# Fitting a minibinder to a GAF domain

Let's begin with a phenylalanine. It sits in a loop just past a strand of our target, a GAF domain-containing protein from Actinomycetes, and offers an aromatic ring to a 65-residue minibinder.

Here is the target: MNSEALNETVLKNARPEVDEWLAEFVERNGGFVGSVHLSEPAEEGEIVLVASYNLPVSVRNGTAIIPIGKGIAGTAARRREAVAISDFQSDTTGVAVPGGRAAGSKGSLTLPVFAPDDDTKLIAVVGLGFPEHRDFTPEEITKYSTDATTLLTIA

And here is the starting binder: MKYKVIKISFNMTIEEAIEELKKSPEGRALLEEFKDKSDEDLLFGIRLFFMFFPDDPYKFEIEEQ

Structure prediction before any mutation:
Amino acid sequence: MNSEALNETVLKNARPEVDEWLAEFVERNGGFVGSVHLSEPAEEGEIVLVASYNLPVSVRNGTAIIPIGKGIAGTAARRREAVAISDFQSDTTGVAVPGGRAAGSKGSLTLPVFAPDDDTKLIAVVGLGFPEHRDFTPEEITKYSTDATTLLTIA
Amino acid sequence: MKYKVIKISFNMTIEEAIEELKKSPEGRALLEEFKDKSDEDLLFGIRLFFMFFPDDPYKFEIEEQ
């Protein structure tokens, strides 16, 4: 049976206006999933999920609170760097694995957003996932990161 | 705003990722949610999971840009 009900932490922290921004952000950039974690409503040293777009319930529940420095999102926050993520394993072979298939799955980015007047102050981490494999150029990552800062116009 | 850009690759097989997912309630919930979905959808769910969860068990490879 379905064990995927959203937990109370996700429901408590949900921000509909951020969901609306995120949906537009994902769609205008050709993505198909997204997330926003914020620093300010969280305890010090953490970020909390406030918006999602097409994310599975298990991912939303599992990422409701992320310690800074943990995982790729937490690492991006600690390093204050945009992170482009490619797929699992070296996929130069393209070989399907037992129980799976050839690598070459969808591209994704983790984009920290800093305060406009203090680039040491993390405001948010925006996740953006694409429906196809992507080899992101630095120019593309910069474009997406700059676009992600438009989150600041609604928060 | 200035950005530094890094590229991170996961250095594990999908089978290794599945075994890692089985070790936590959150990972098991993801596997259950995706049990009837395509292999492409499962791989995507696994990637989303590892974007957010573990410290460094996955041996990320970093390429400076």

Every structure and every effect on binding here comes from computation, with nothing measured at the bench.

That phenylalanine is target F88. At the outset, the binder's first strand pairs with the target strand leading up to it. Helix 2 of the binder meets target P56, V57 and S58, while helix 3 presents M51 and F52 to a largely nonpolar surface. Every swap is in the binder, and each variant is compared with the incumbent, the best design so far.

## The first strand and the helices

K4->I + M12->P + F50->I is predicted to improve binding and becomes the incumbent. Binder K4 lies against target E81 and pairs with the backbone of A82. Isoleucine keeps both, adds packing on R79 and V83, and extends the pairing to A84. Position 12 has no steady contact either way, and position 50 remains marginal. A β-branched residue suits a strand, but the three swaps share the credit.

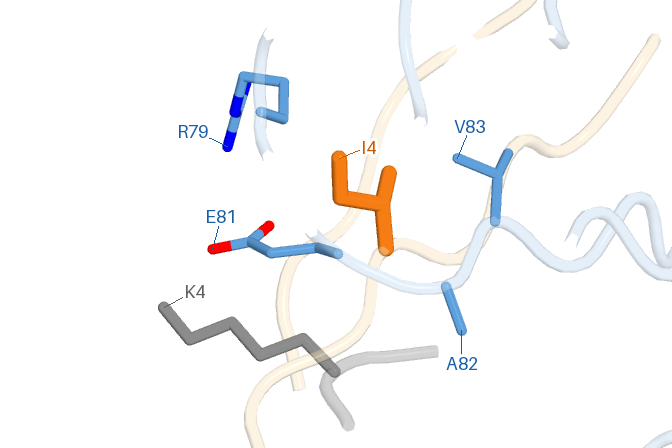
K4->I near target R79, E81, A82 and V83, with the old binder laid onto the new pose, the old side chain gray, the new one orange and target residues blue. Dashes in these pictures mark polar contacts in a single prediction; only those that persist from model to model count as bonds in the text.

K2->I + N11->E + A29->K + L30->V underperforms badly in silico. In the incumbent, binder K2 rests on target E81, N11 has no steady partner, and A29 and L30 graze S58. The variant cannot be placed with confidence, so we have no new contacts from which to assign blame.

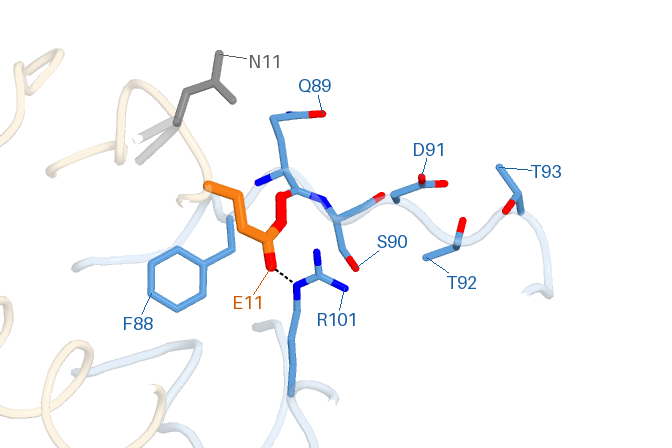
N11->E with target F88, Q89, D91 and R101.

With L48->V alone, predicted affinity is higher, and we keep the swap. In helix 3, leucine packs against target V33, L55 and P56, whereas valine sits on P56 and V59. The whole binder shifts, bringing its M1 onto target I141 and T142 and its L30 onto P56. Perhaps the shorter side chain lets the helix settle more comfortably.

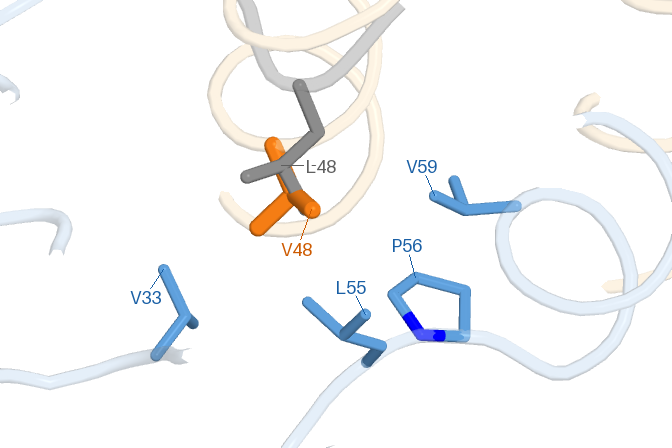
L48->V among target V33, L55, P56 and V59.

L30->N + E33->W + D55->L is predicted to be harmful, so the incumbent stays. Binder E33 hydrogen-bonds to the backbone of target V57 and S58 and to the S58 side chain. Tryptophan gives up those bonds, though it finds target E4. Binder N30 trades packing on P56 for a bond to S58, and position 55 loses a faint touch on G71. The missing glutamate is a plausible cause, but it is not isolated.

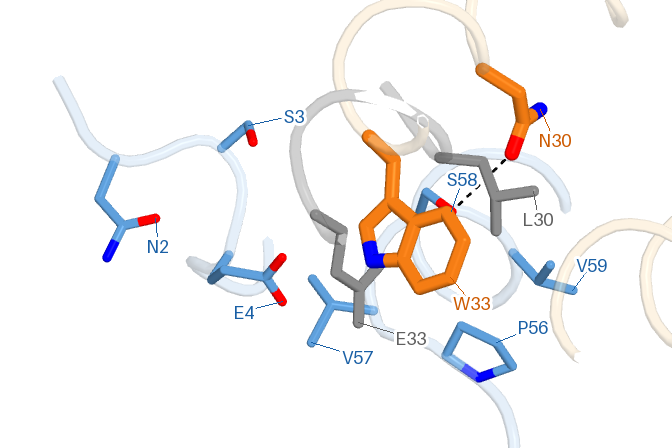
E33->W and L30->N beside target E4, P56, V57 and S58.

I8->P is predicted to stabilize the complex and is carried forward. By now binder I8 packs on target I85 and makes backbone hydrogen bonds with S86 and F88. Proline, which has no amide hydrogen to donate, loses those bonds and lies against D87 and F88. Its rigid ring may suit the place where the target strand becomes a loop, although the contacts alone would hardly suggest a gain.

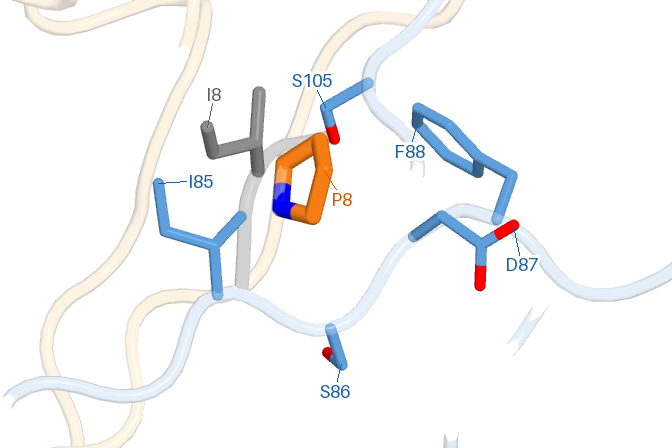
I8->P beside target I85, S86, D87 and F88.

## The N-terminus and the loop around target A103

M1->P + F34->Y is predicted to be harmless, with no advantage to justify keeping it. The binder's first residue moves from target I141 and T142 to P138. Tyrosine packs on target P56 just as phenylalanine does, so the extra hydroxyl seems to add little.

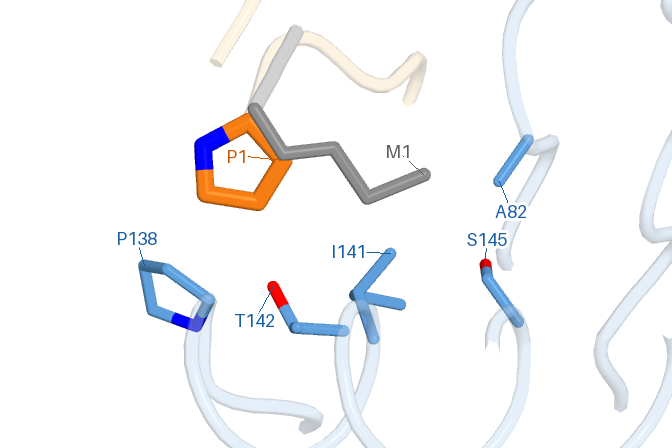
M1->P near target P138, I141 and T142.

For I14->L + S24->T + L43->E + F60->Y, predicted affinity is about the same, and the incumbent holds. Binder position 43 exchanges packing on target A103 for a salt bridge with R101, while position 14 loses its backbone bond to R101. Position 24 stays out of contact, and position 60 drops its faint contacts. Gains and losses may cancel, and exposed salt bridges often contribute little.

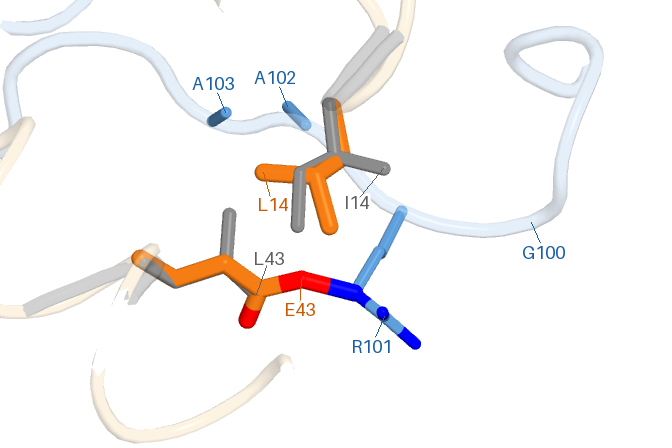
L43->E and I14->L beside target R101, A102 and A103.

S9->L + N11->E + I14->L + R47->S outperforms the incumbent in silico and replaces it. Binder R47 bonds to the backbone of target A102 but holds its positive charge close to K106. Serine gives up the bond and removes that repulsion. Position 11 moves from target F88 to pack on A102 and G104, while positions 9 and 14 keep their contacts. Charge relief is an attractive explanation, though untested alone. Notice that N11->E also belonged to the earlier variant that could not be placed: a group's outcome is no verdict on each member.

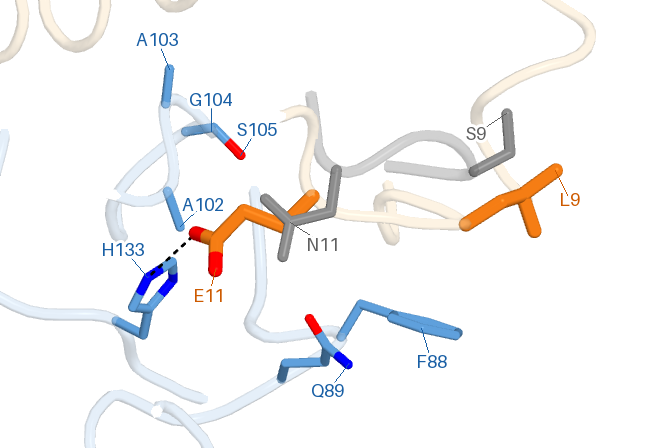
N11->E and S9->L near target F88, A102 and G104.

F34->Y + L43->E leaves predicted affinity essentially unchanged and is set aside. Tyrosine again preserves the packing on target P56. This time binder E43 forms no salt bridge and only skims A102 and A103, where leucine packs on R101 and A103. Both positions appear to have some latitude.

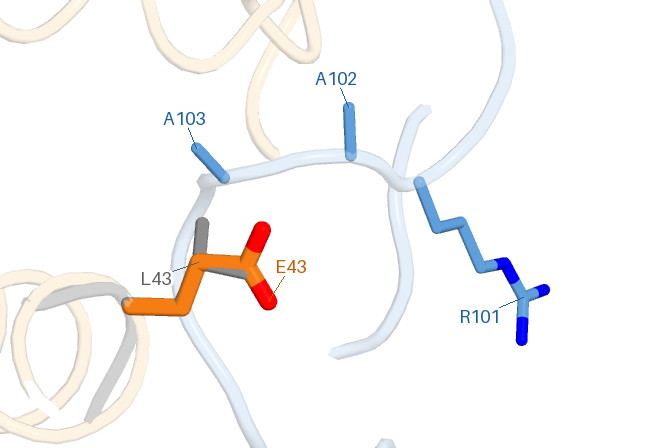
L43->E beside target R101, A102 and A103.

## Helices 2 and 3 and the flanking loops

A17->D + A29->G + E33->M is predicted to impair binding severely, and no reliable arrangement of the complex emerges. In the incumbent, the two binder alanines only brush the target, at A103 and at S3 and S58. Methionine cannot reproduce the hydrogen bonds of E33, but a new charge in helix 1 or a flexible glycine in helix 2 could also disturb the fold.

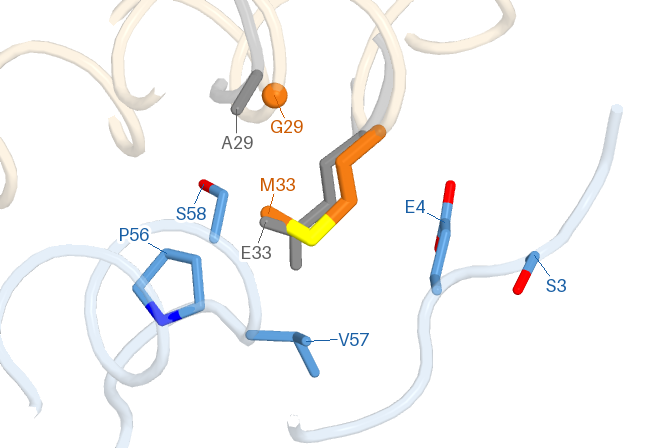
E33->M and A29->G near target S3, P56, V57 and S58.

F52->L is predicted to destabilize the complex, and phenylalanine stays. The binder's ring spans target S35, L55, V59 and T63, while leucine reaches only L55 and V59. New contacts elsewhere do not make up for it. Both residues are hydrophobic, so this pocket probably favors the ring's size and shape.

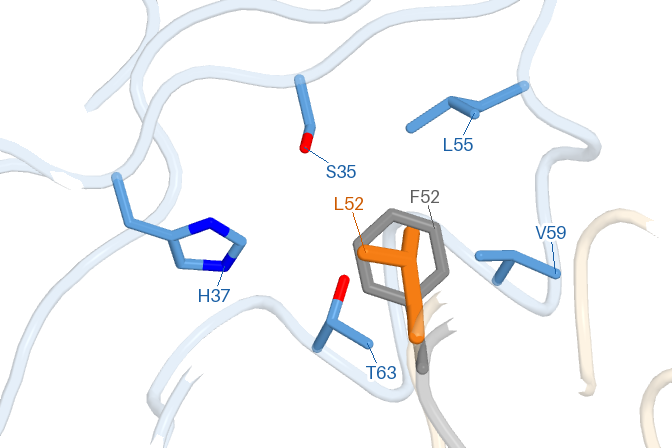
F52->L among target S35, L55, V59 and T63.

M1->L + P57->V is predicted to be helpful, giving us a new incumbent. Binder L1 packs on target P138 and I141, where methionine covers I141 and T142. At binder position 57, previously without a steady partner, valine lightly touches target A103. Elsewhere, salt bridges form from binder E26 to target K70 and from binder D39 to target R101, while some packing is lost. The benefit may be indirect, and neither swap can claim it alone.

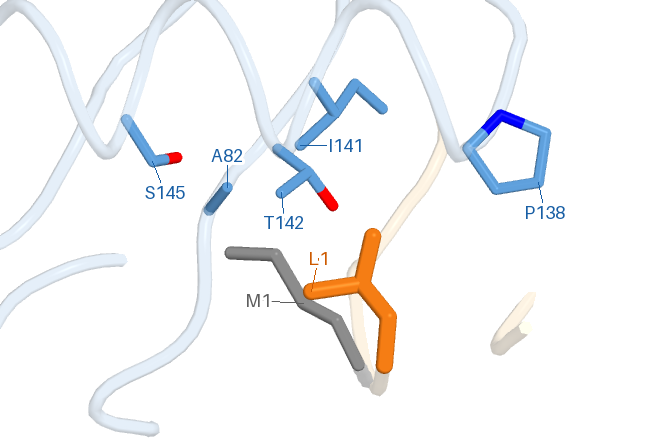
M1->L near target P138, I141 and T142.

With E32->Q + I50->L + M51->K + F53->E, predicted affinity is far lower, and the variant is dropped. Binder M51 nestles against target V33, S108, G127, L128 and G129, of which lysine retains only S108 and G129. Binder position 53 trades packing on T63 and G71 for a salt bridge with K70, and E26 loses its own bridge there. Contacts at positions 32 and 50 are unchanged. The likely cost is putting charges where nonpolar side chains fit, though we cannot separate the swaps.

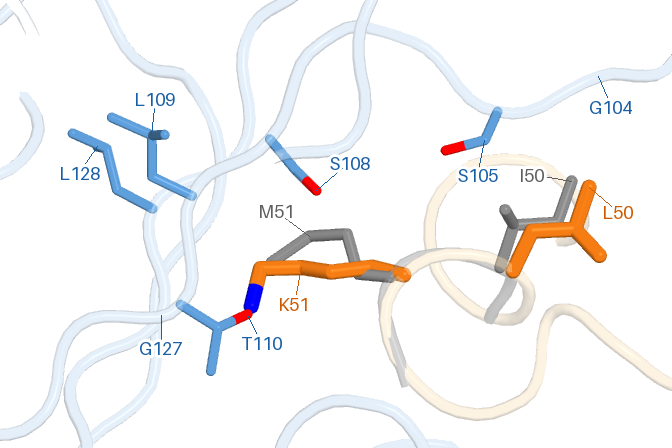
M51->K and I50->L near target G104, S105, S108, G127 and L128.

## The strand pairing and the surroundings of target F88

E11->T + Y58->F + E61->L is predicted to be neutral and is not adopted. Binder position 11 keeps target A102 but loses F88, V97 and a hydrogen bond to H133. Binder positions 58 and 61 lose their bonds to target S105 and Q89. That so much can go with so little effect suggests these polar contacts are peripheral.

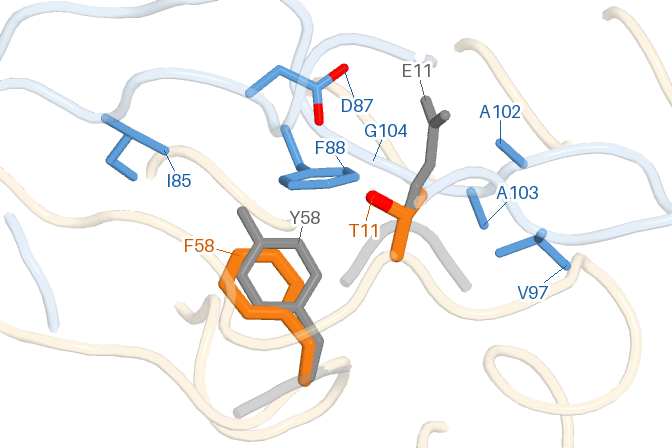
E11->T and Y58->F near target F88, V97 and A102.

I6->L underperforms in silico, so isoleucine remains. Both isomers pack on target I72, V83 and I85 and pair with A84 and S86. Leucine loses an additional backbone bond to S86, and binder P12, I46 and I50 lose packing on target A103 or G104. The β-branch of isoleucine may hold this strand in a better geometry.

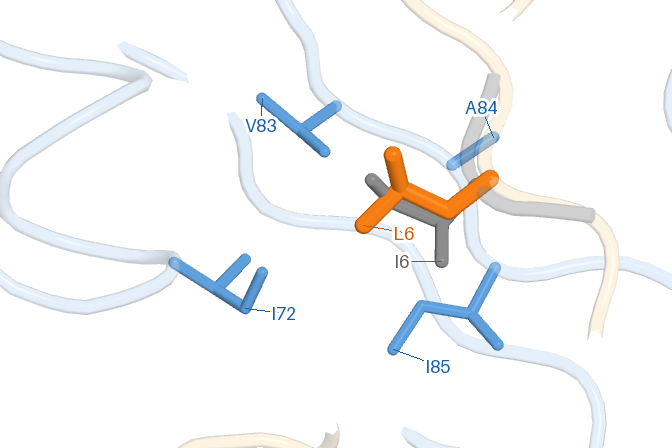
I6->L against target I72, V83, A84 and I85.

F10->L is predicted to be harmless but brings no gain, leaving the incumbent in place. Binder F10 by now only grazes target F88, and leucine does the same while brushing D91. With so little contact, the aromatic ring seems dispensable.

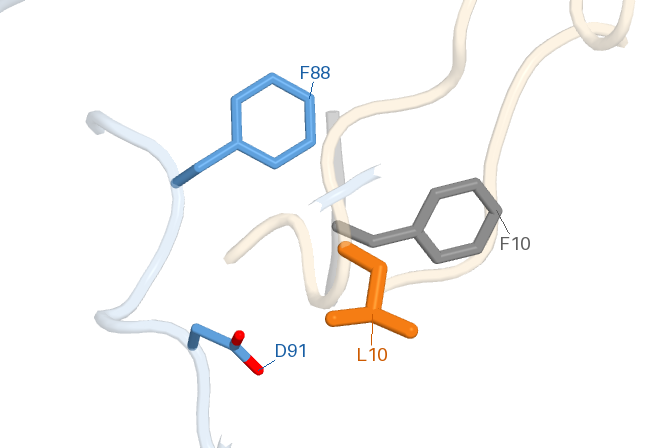
F10->L near target F88 and D91.

## Helix 2 against target S58

E33->I is predicted to be very harmful and is rejected. Isoleucine packs on target E4 and S58, but the hydrogen bonds to V57 and S58 disappear, along with the packing on P56. Here the glutamate is changed alone. Its carboxylate probably caps the start of the target helix, a job that tryptophan and methionine cannot do either.

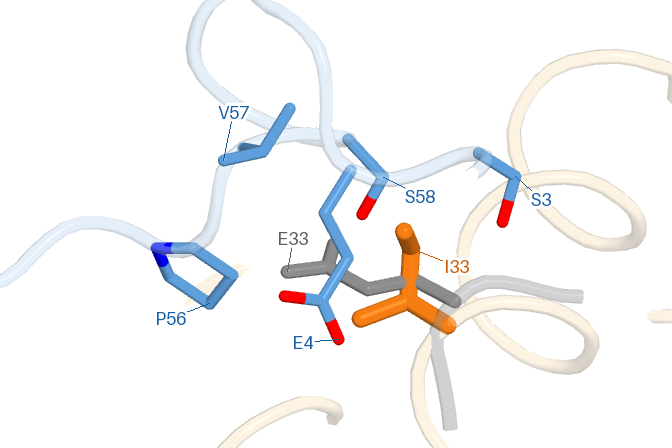
E33->I beside target E4, P56, V57 and S58.

L30->R is predicted to destabilize the complex greatly, and leucine stays. Neither residue makes much contact: leucine skims target S58 and V59, arginine S58 and G62. However, neighboring binder E33 loses its packing on P56 and its bond to the V57 backbone. Binder L30 may therefore matter by positioning helix 2, which would also fit the poor predictions for the variants carrying valine or asparagine there.

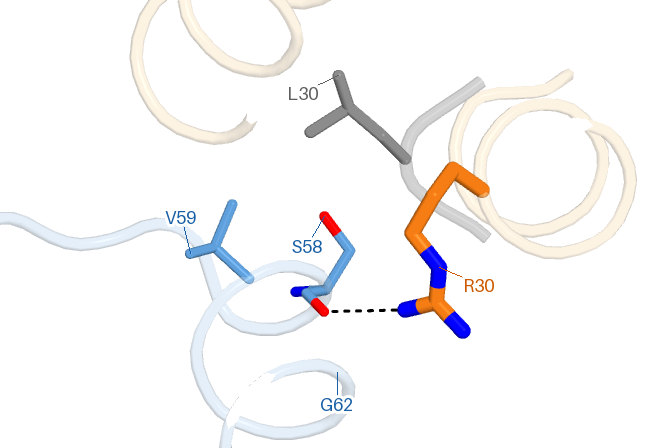
L30->R near target S58, V59 and G62.

## The whole interface

The best design carries K4->I + M12->P + F50->I, then L48->V, then I8->P, then S9->L + N11->E + I14->L + R47->S, and finally M1->L + P57->V. It far outperforms the starting binder in silico, and its interface is predicted with confidence.

Its sequence is: LKYIVIKPLFEPTLEEAIEELKKSPEGRALLEEFKDKSDEDLLFGISVFIMFFPDDVYKFEIEEQ

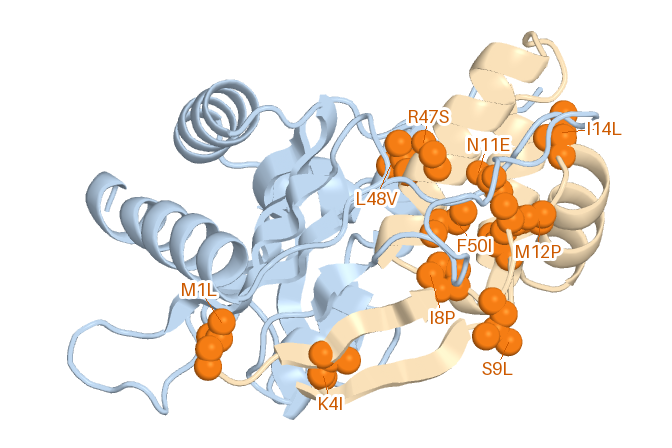
The whole final complex, with the target pale blue, the binder pale orange and side chains that differ from the start as orange spheres.

So what does this target want? The predictions favor a binder strand paired along target A82 to S86, with isoleucine at binder position 6 and proline at 8, against target F88. Isoleucine at 4 fits too, though it arrived with other swaps.

In helix 3, they favor a compact valine at 48 and an aromatic ring at 52, over target L55, V59 and T63. Nonpolar side chains at 51 and 53, and no positive charge at 47 near target K106, look preferable on the evidence of grouped swaps. In helix 2, they favor glutamate at 33, bonded to target V57 and S58, with leucine at 30 beside it.

Binder positions 10, 11, 34, 43, 58 and 61 appear more forgiving. The changes the predictions argue against are removing the carboxylate at 33, placing arginine at 30, substituting leucine at 6 or 52, and bringing charge into the nonpolar contacts around 51.